User: What is the starting design, and how does it sit on its target?
The target is a DUF302 domain-containing protein from Actinomycetes, or possibly one domain of it: MNLRTRHLQVFGVIDHAAAARTAGLTMLFETVIVFGNPAVGTALMLADPRIGYDLPMRMLVRALPTGGSEIVYRDPMTLASEYDLADVVPVLEKLSSLLLDIADGIR
The starting binder is a nanobody (VHH): QVQLVESGGGLVQAGGSLRLSCAASGITSDLLYMAWYRQDPGKQRALVARIYSTGRAYYDDSVKGRFTISRDNAKNTVHLQMNSLKPEDTAVYYCNAYSDEDFEEYWGQGTQVTVSS

In silico complex, binder last:
Amino acid sequence: MNLRTRHLQVFGVIDHAAAARTAGLTMLFETVIVFGNPAVGTALMLADPRIGYDLPMRMLVRALPTGGSEIVYRDPMTLASEYDLADVVPVLEKLSSLLLDIADGIR
Amino acid sequence: QVQLVESGGGLVQAGGSLRLSCAASGITSDLLYMAWYRQDPGKQRALVARIYSTGRAYYDDSVKGRFTISRDNAKNTVHLQMNSLKPEDTAVYYCNAYSDEDFEEYWGQGTQVTVSS
């Protein structure tokens, strides 16, 4: 995963399949990667502090029953409809492009 | 490499004016925002004013009506016009900038503003 080459840090990993095993249950691989960059988050929160509820960013990687994997993430541009982000649209555009590149590189 | 170079600080009588200037070099694209912060001894830096590439500006309440921030996007320069200066405006003032190209925040070395009574 090329998060570091794009100045992004992994803050956490949530391994749902491992959590299911501790409860005596079985499920396919499903893992959430929590990541961001404090400078990016700060720029967004300076524009609208309430966006801290939706940060840091996350990606879901999961196994498919048919084989292979799927990557799911929220397009950061959708946040502009929920928060007052007019002055920071370039940040959202750059993030959207970076997440697409990262998702393509995982496959 | 990005460098922020401040100028315009100094000693001024209360009621006087100063114009701080800051030029960003080593940047080929527009900065998302440029700002001025102040730092008092023993305290954290505090925002004085911020201006986005859109031209929209935000001010700390203590300087509204007295200070004006402006920028030239083509030159990547920012200015702080400081009018009606008071002794409590005495501080080190830092230029600050944010690049959305590399998600980097940059700081100048600071310039001393001293307002005598």

Reply: It has no reliable placement on the target. All structures and binding effects here are predicted by computation, with none measured in the laboratory. Residues are numbered sequentially along each chain, without an antibody numbering scheme.

User: What does Arg50Lys do in the binder's CDR2?

Reply: It ranks worse than the starting design. Lysine keeps the positive charge but offers fewer hydrogen-bond donors. Neither version has a dependable pose, so contacts cannot explain the difference.

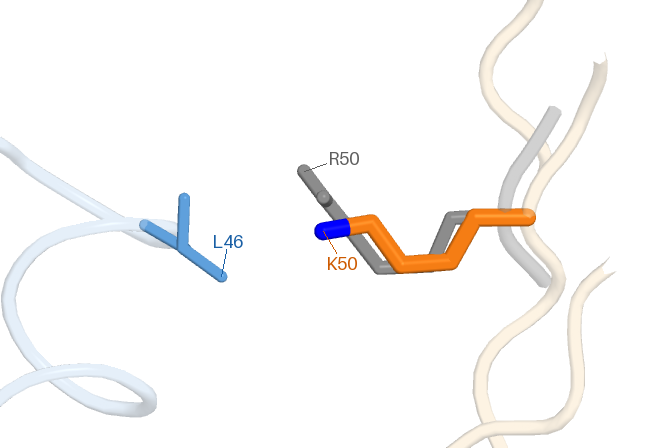
Arg50Lys near target Leu46, with the old side chain gray, the new one orange and target residues blue. Only one of the repeated predictions is pictured each time, with dashes for its possible hydrogen bonds; the discussion ignores those that don't recur across predictions.

User: And the same replacement further along that loop, Arg56Lys?

Reply: This is also a predicted loss. The binder's position stays uncertain, but the result suggests that positive charge alone does not substitute for arginine here.

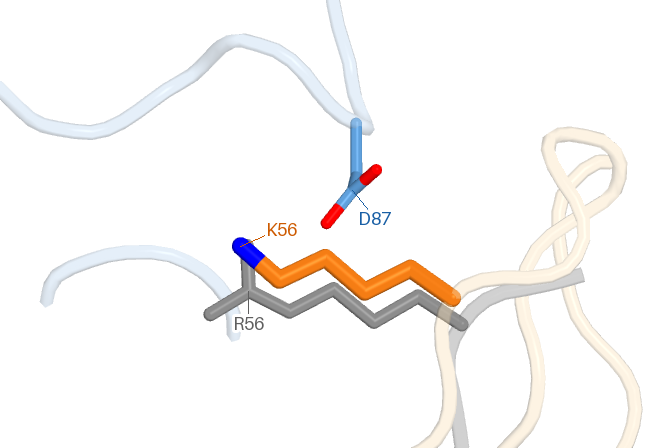
Arg56Lys beside target Asp87.

User: What about Phe103His in CDR3?

Reply: It is predicted to be deleterious. Histidine is smaller and more polar, so hydrophobic surface may matter here, though there are no trustworthy contacts to support that.

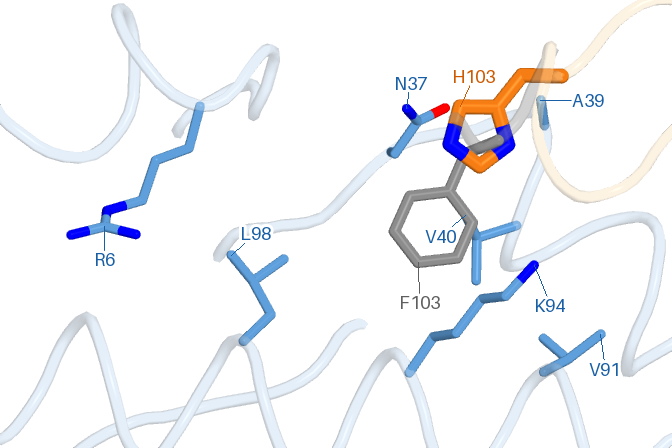
Phe103His with target Arg6, Asn37, Ala39, Val40, Val91, Lys94 and Leu98.

User: How does Arg56His fare?

Reply: The variant ranks worse than the start. A short, mostly uncharged ring replaces a long, charged side chain, and the binder remains unsettled.

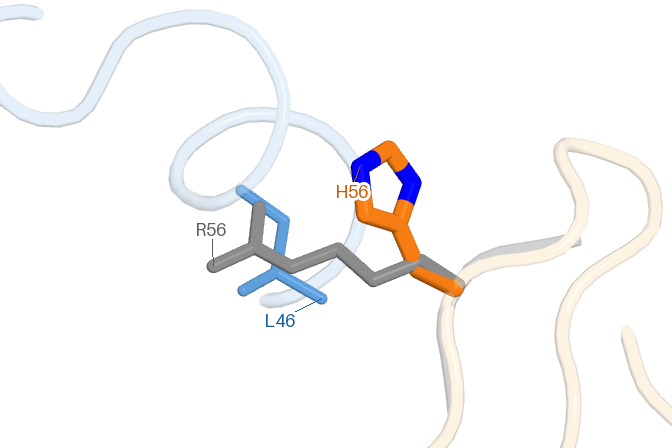
Arg56His near target Leu46, with the old binder laid onto the new pose.

User: What happens in CDR1 with Leu32Tyr?

Reply: The result is a predicted loss. Tyrosine adds bulk and a hydroxyl group, but without a credible pose there is no telling whether either is responsible.

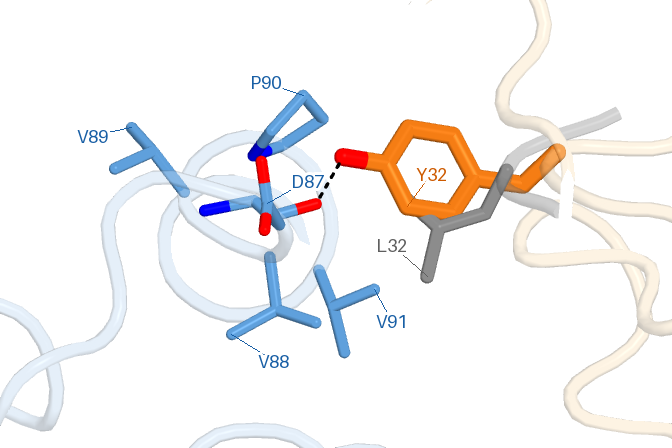
Leu32Tyr with target Asp87, Val88, Val89, Pro90 and Val91.

User: And Leu32Met?

Reply: It too ranks worse, and the placement stays uncertain. Methionine is hydrophobic and similar in size, so leucine's branched shape may be what suits this position.

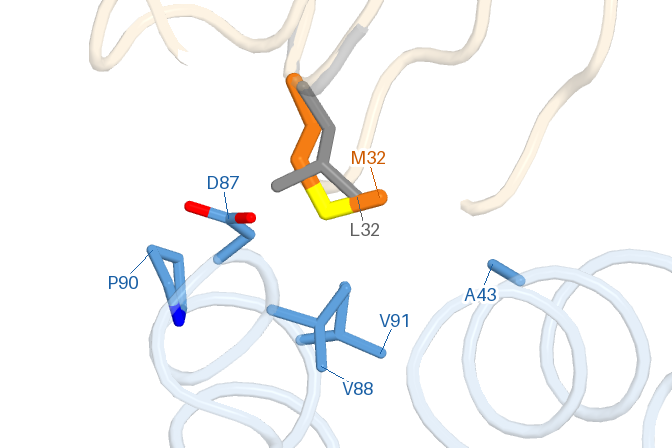
Leu32Met with target Ala43, Asp87, Val88, Pro90 and Val91.

User: What does Tyr98Val do in CDR3?

Reply: This replacement is predicted to be deleterious. Valine gives up the aromatic ring and its hydroxyl, although neither design sits clearly enough to reveal a lost contact.

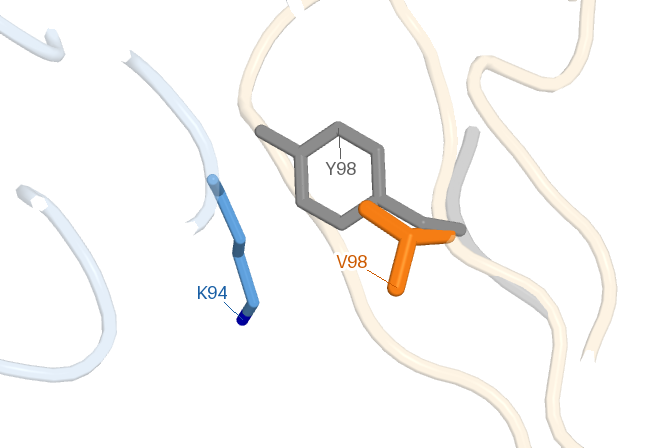
Tyr98Val near target Lys94, with the old binder laid onto the new pose.

User: How about Arg56Gln?

Reply: It ranks worse than the start, again with no firm pose. Glutamine can form hydrogen bonds but is neutral. Together with lysine and histidine, it points to a preference for arginine's combination of reach, charge and hydrogen bonding.

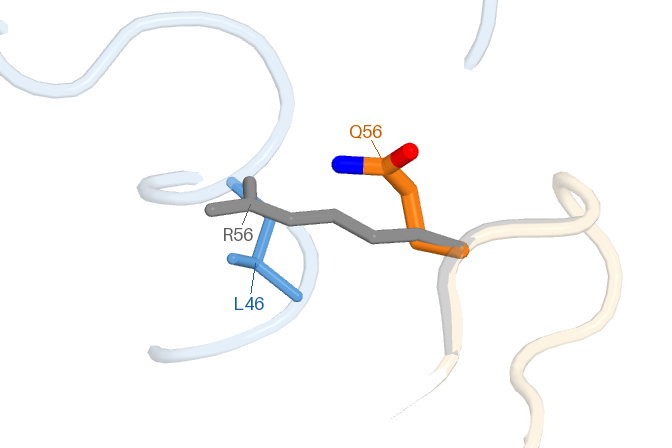
Arg56Gln near target Leu46, with the old binder laid onto the new pose.

User: And Tyr58His, in CDR2?

Reply: It is predicted to be neutral. One polar ring replaces another, with no reliable placement for either. The starting design remains the best design so far.

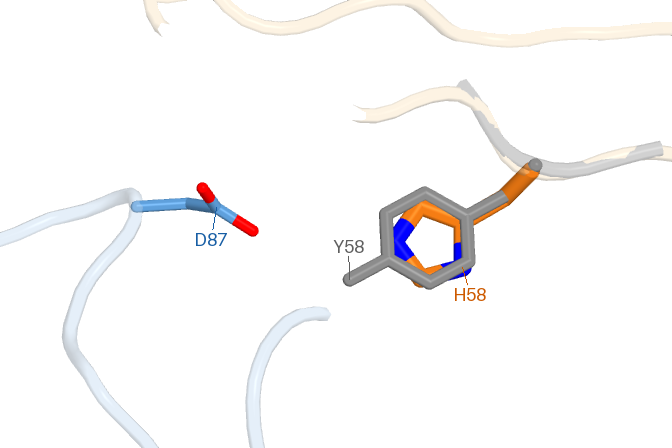
Tyr58His beside target Asp87.

User: What comes of Asp102Phe in CDR3?

Reply: It is a predicted gain and is carried forward. The binder now takes a defined pose, yet Phe102 makes no consistent contact with the target, so its own contacts do not explain the gain. Exchanging a negative charge for a hydrophobic ring might act indirectly, through the shape of the loop.

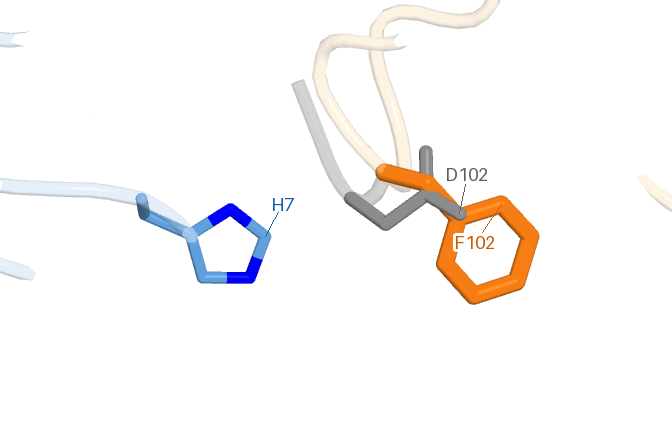
Asp102Phe near target His7.

User: With Phe102 in place, what does Tyr52Asn do in CDR2?

Reply: It ranks far worse than the best design so far. The binder's Tyr52 rests against target Asp87, whereas with asparagine the whole pose becomes unreliable. A small polar side chain probably cannot supply the packing surface that the ring does.

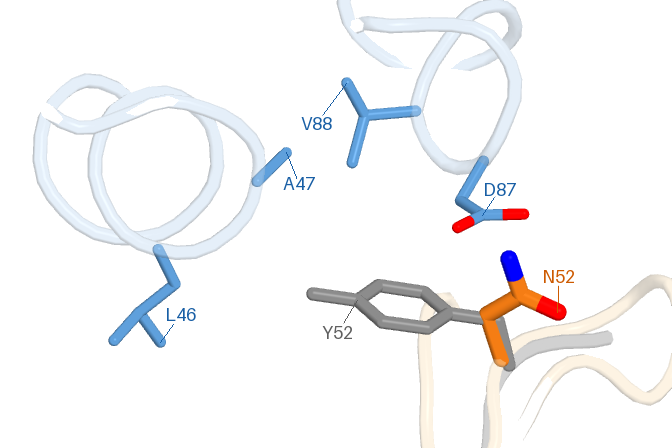
Tyr52Asn with target Leu46, Ala47, Asp87 and Val88, the variant laid onto the earlier design's pose.

User: What about Arg56Ile?

Reply: This brings a large predicted loss. The binder's Arg56 lies against target Asp87 and forms a salt bridge with it. Isoleucine cannot pair with that negative charge, and the variant has no dependable pose. Since lysine also falls short in the starting design, the geometry of arginine's guanidinium group may count alongside its charge.

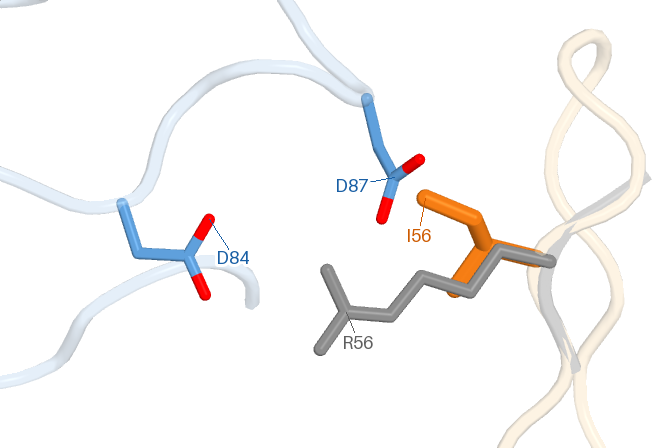
Arg56Ile with target Asp84 and Asp87, the variant laid onto the earlier design's pose.

User: How does Tyr98Val fare now that the binder carries Phe102?

Reply: It is predicted to be strongly deleterious. Here the binder's Tyr98 hydrogen-bonds to the backbone of target Ala39 and packs against Ala39 and Ala43. With valine, the placement becomes uncertain. Alanines leave a helix surface open to a broad ring, and valine is probably too short to cover it.

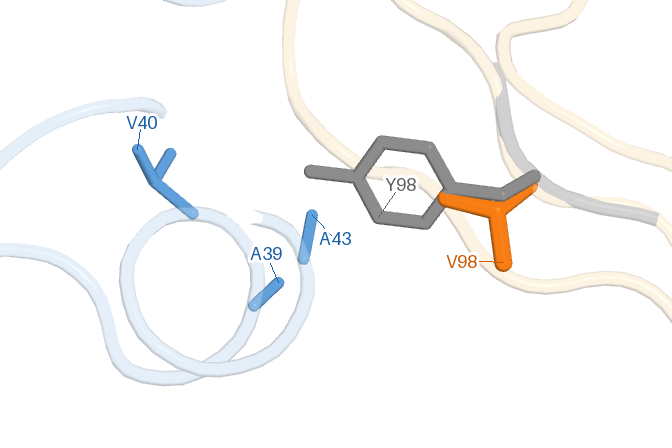
Tyr98Val with target Ala39, Val40 and Ala43, the variant laid onto the earlier design's pose.

User: And Tyr52Trp?

Reply: The variant ranks better and becomes the best design so far. Where tyrosine meets only Asp87, tryptophan also reaches target Leu46, Ala47 and Val88. Its larger ring system appears to fill a mostly hydrophobic patch between a helix and a loop, which fits the loss with asparagine. The gain comes even though binder Leu32 loses contact with target Pro90 and Val91, and binder Tyr58 loses its hydrogen bond to Asp87.

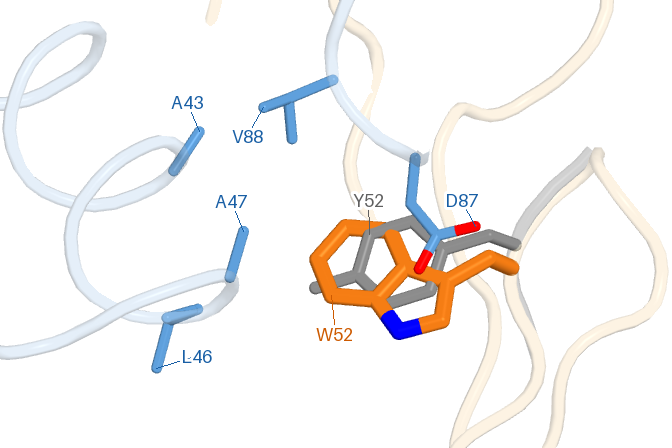
Tyr52Trp with target Ala43, Leu46, Ala47, Asp87 and Val88.

User: What does Glu105Phe do in CDR3?

Reply: It is predicted to be beneficial, and is kept alongside Trp52 and Phe102. Glutamate has no stable contact, while phenylalanine lies along target Ala39, Thr42, Ala43 and Leu46. This largely nonpolar helix face plausibly suits a ring better than a charge.

Other binder contacts shift too. Leu32 regains target Pro90, Arg50 hydrogen-bonds to the backbone of target Leu46, and Phe103 meets target His7, while Tyr98 loses its hydrogen bond to Ala39.

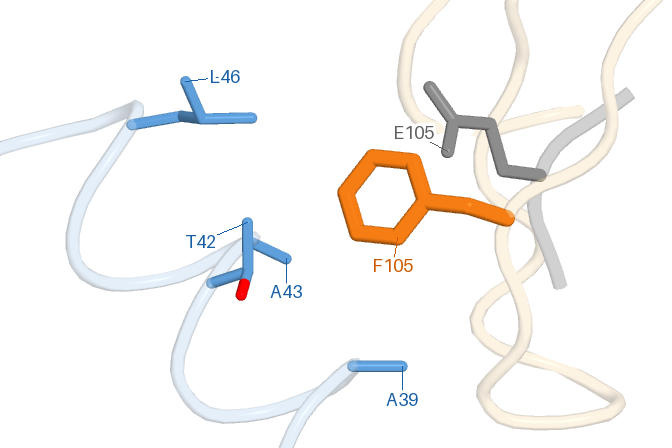
Glu105Phe with target Ala39, Thr42, Ala43 and Leu46.

User: What happens with Phe105Ser?

Reply: It ranks far worse than the best design so far. Serine keeps none of the ring's contacts with the helix. Binder Leu32 also leaves target Pro90, and binder Phe103 leaves target His7 and Leu98, although Arg50 gains packing against target Leu46. Serine is uncharged too, so phenylalanine's benefit seems to come from covering the helix, beyond simply removing glutamate's charge.

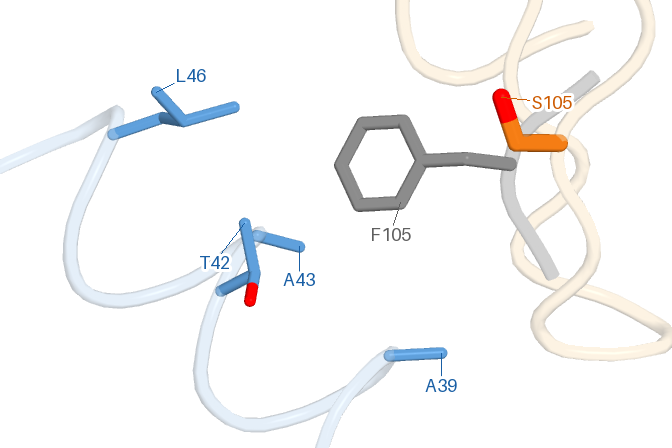
Phe105Ser with target Ala39, Thr42, Ala43 and Leu46.

User: And Leu31Phe, in CDR1?

Reply: The replacement is predicted to be neutral and is not carried forward. Neither side chain touches the target consistently, so the added ring apparently has nothing to cover.

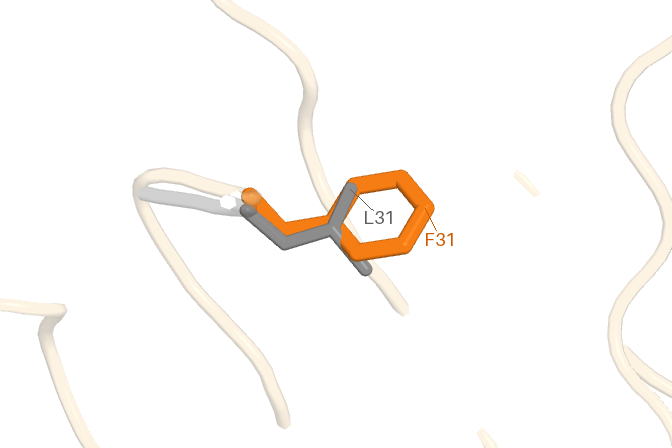
Leu31Phe, with no target residue close enough to be drawn.

User: Which design is best overall?

Reply: The one carrying Tyr52Trp, Asp102Phe and Glu105Phe. It ranks far better than the start, though its predicted interface is only moderately confident, and whether it really binds is unknown.
Its sequence is: QVQLVESGGGLVQAGGSLRLSCAASGITSDLLYMAWYRQDPGKQRALVARIWSTGRAYYDDSVKGRFTISRDNAKNTVHLQMNSLKPEDTAVYYCNAYSDEFFEFYWGQGTQVTVSS

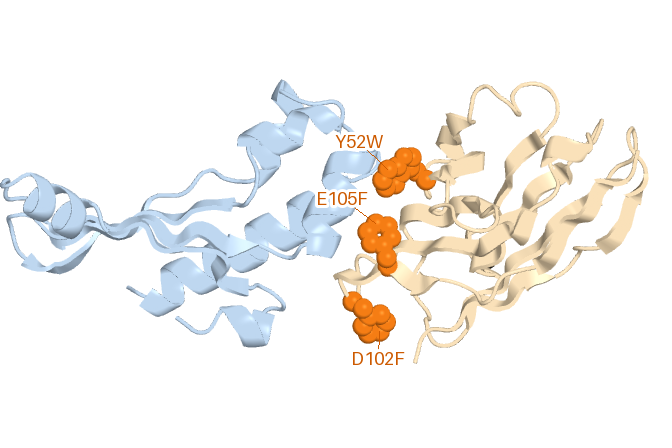
The whole final complex, with the target pale blue, the binder pale orange and side chains that differ from the start as orange spheres.

User: What does this target want from a binder?

Reply: The predictions favor large aromatic side chains over its nonpolar helix face. Binder Tyr98 covers target Ala39 and Ala43, Phe105 spans Ala39, Thr42, Ala43 and Leu46, and Trp52 links Leu46 and Ala47 to the loop at Asp87 and Val88. Nearby, hydrophobic binder residues extend the interface, with Phe103 against target His7, Val40, Lys94 and Leu98, and Leu32 against Val88 and Pro90. Phenylalanine is also favored over aspartate at binder position 102, for reasons its contacts leave unclear.

Polar contacts complete the modelled site. Binder Arg56 forms salt bridges with target Asp84 and Asp87, Arg50 hydrogen-bonds to the Leu46 backbone, and every replacement tried for either arginine ranks worse. Binder Thr54 hydrogen-bonds to target Asp87, Asp100 pairs with target Lys94, and Tyr33 rests on target Leu46, though no variant tests these positions.

The predictions argue against small side chains at binder positions 52, 98 and 105, glutamate at 105, histidine at 103, tyrosine or methionine at 32, and lysine as a stand-in for either arginine. An added ring is no automatic gain, as position 31 shows, and the best-explained improvements put one where the target offers nonpolar surface.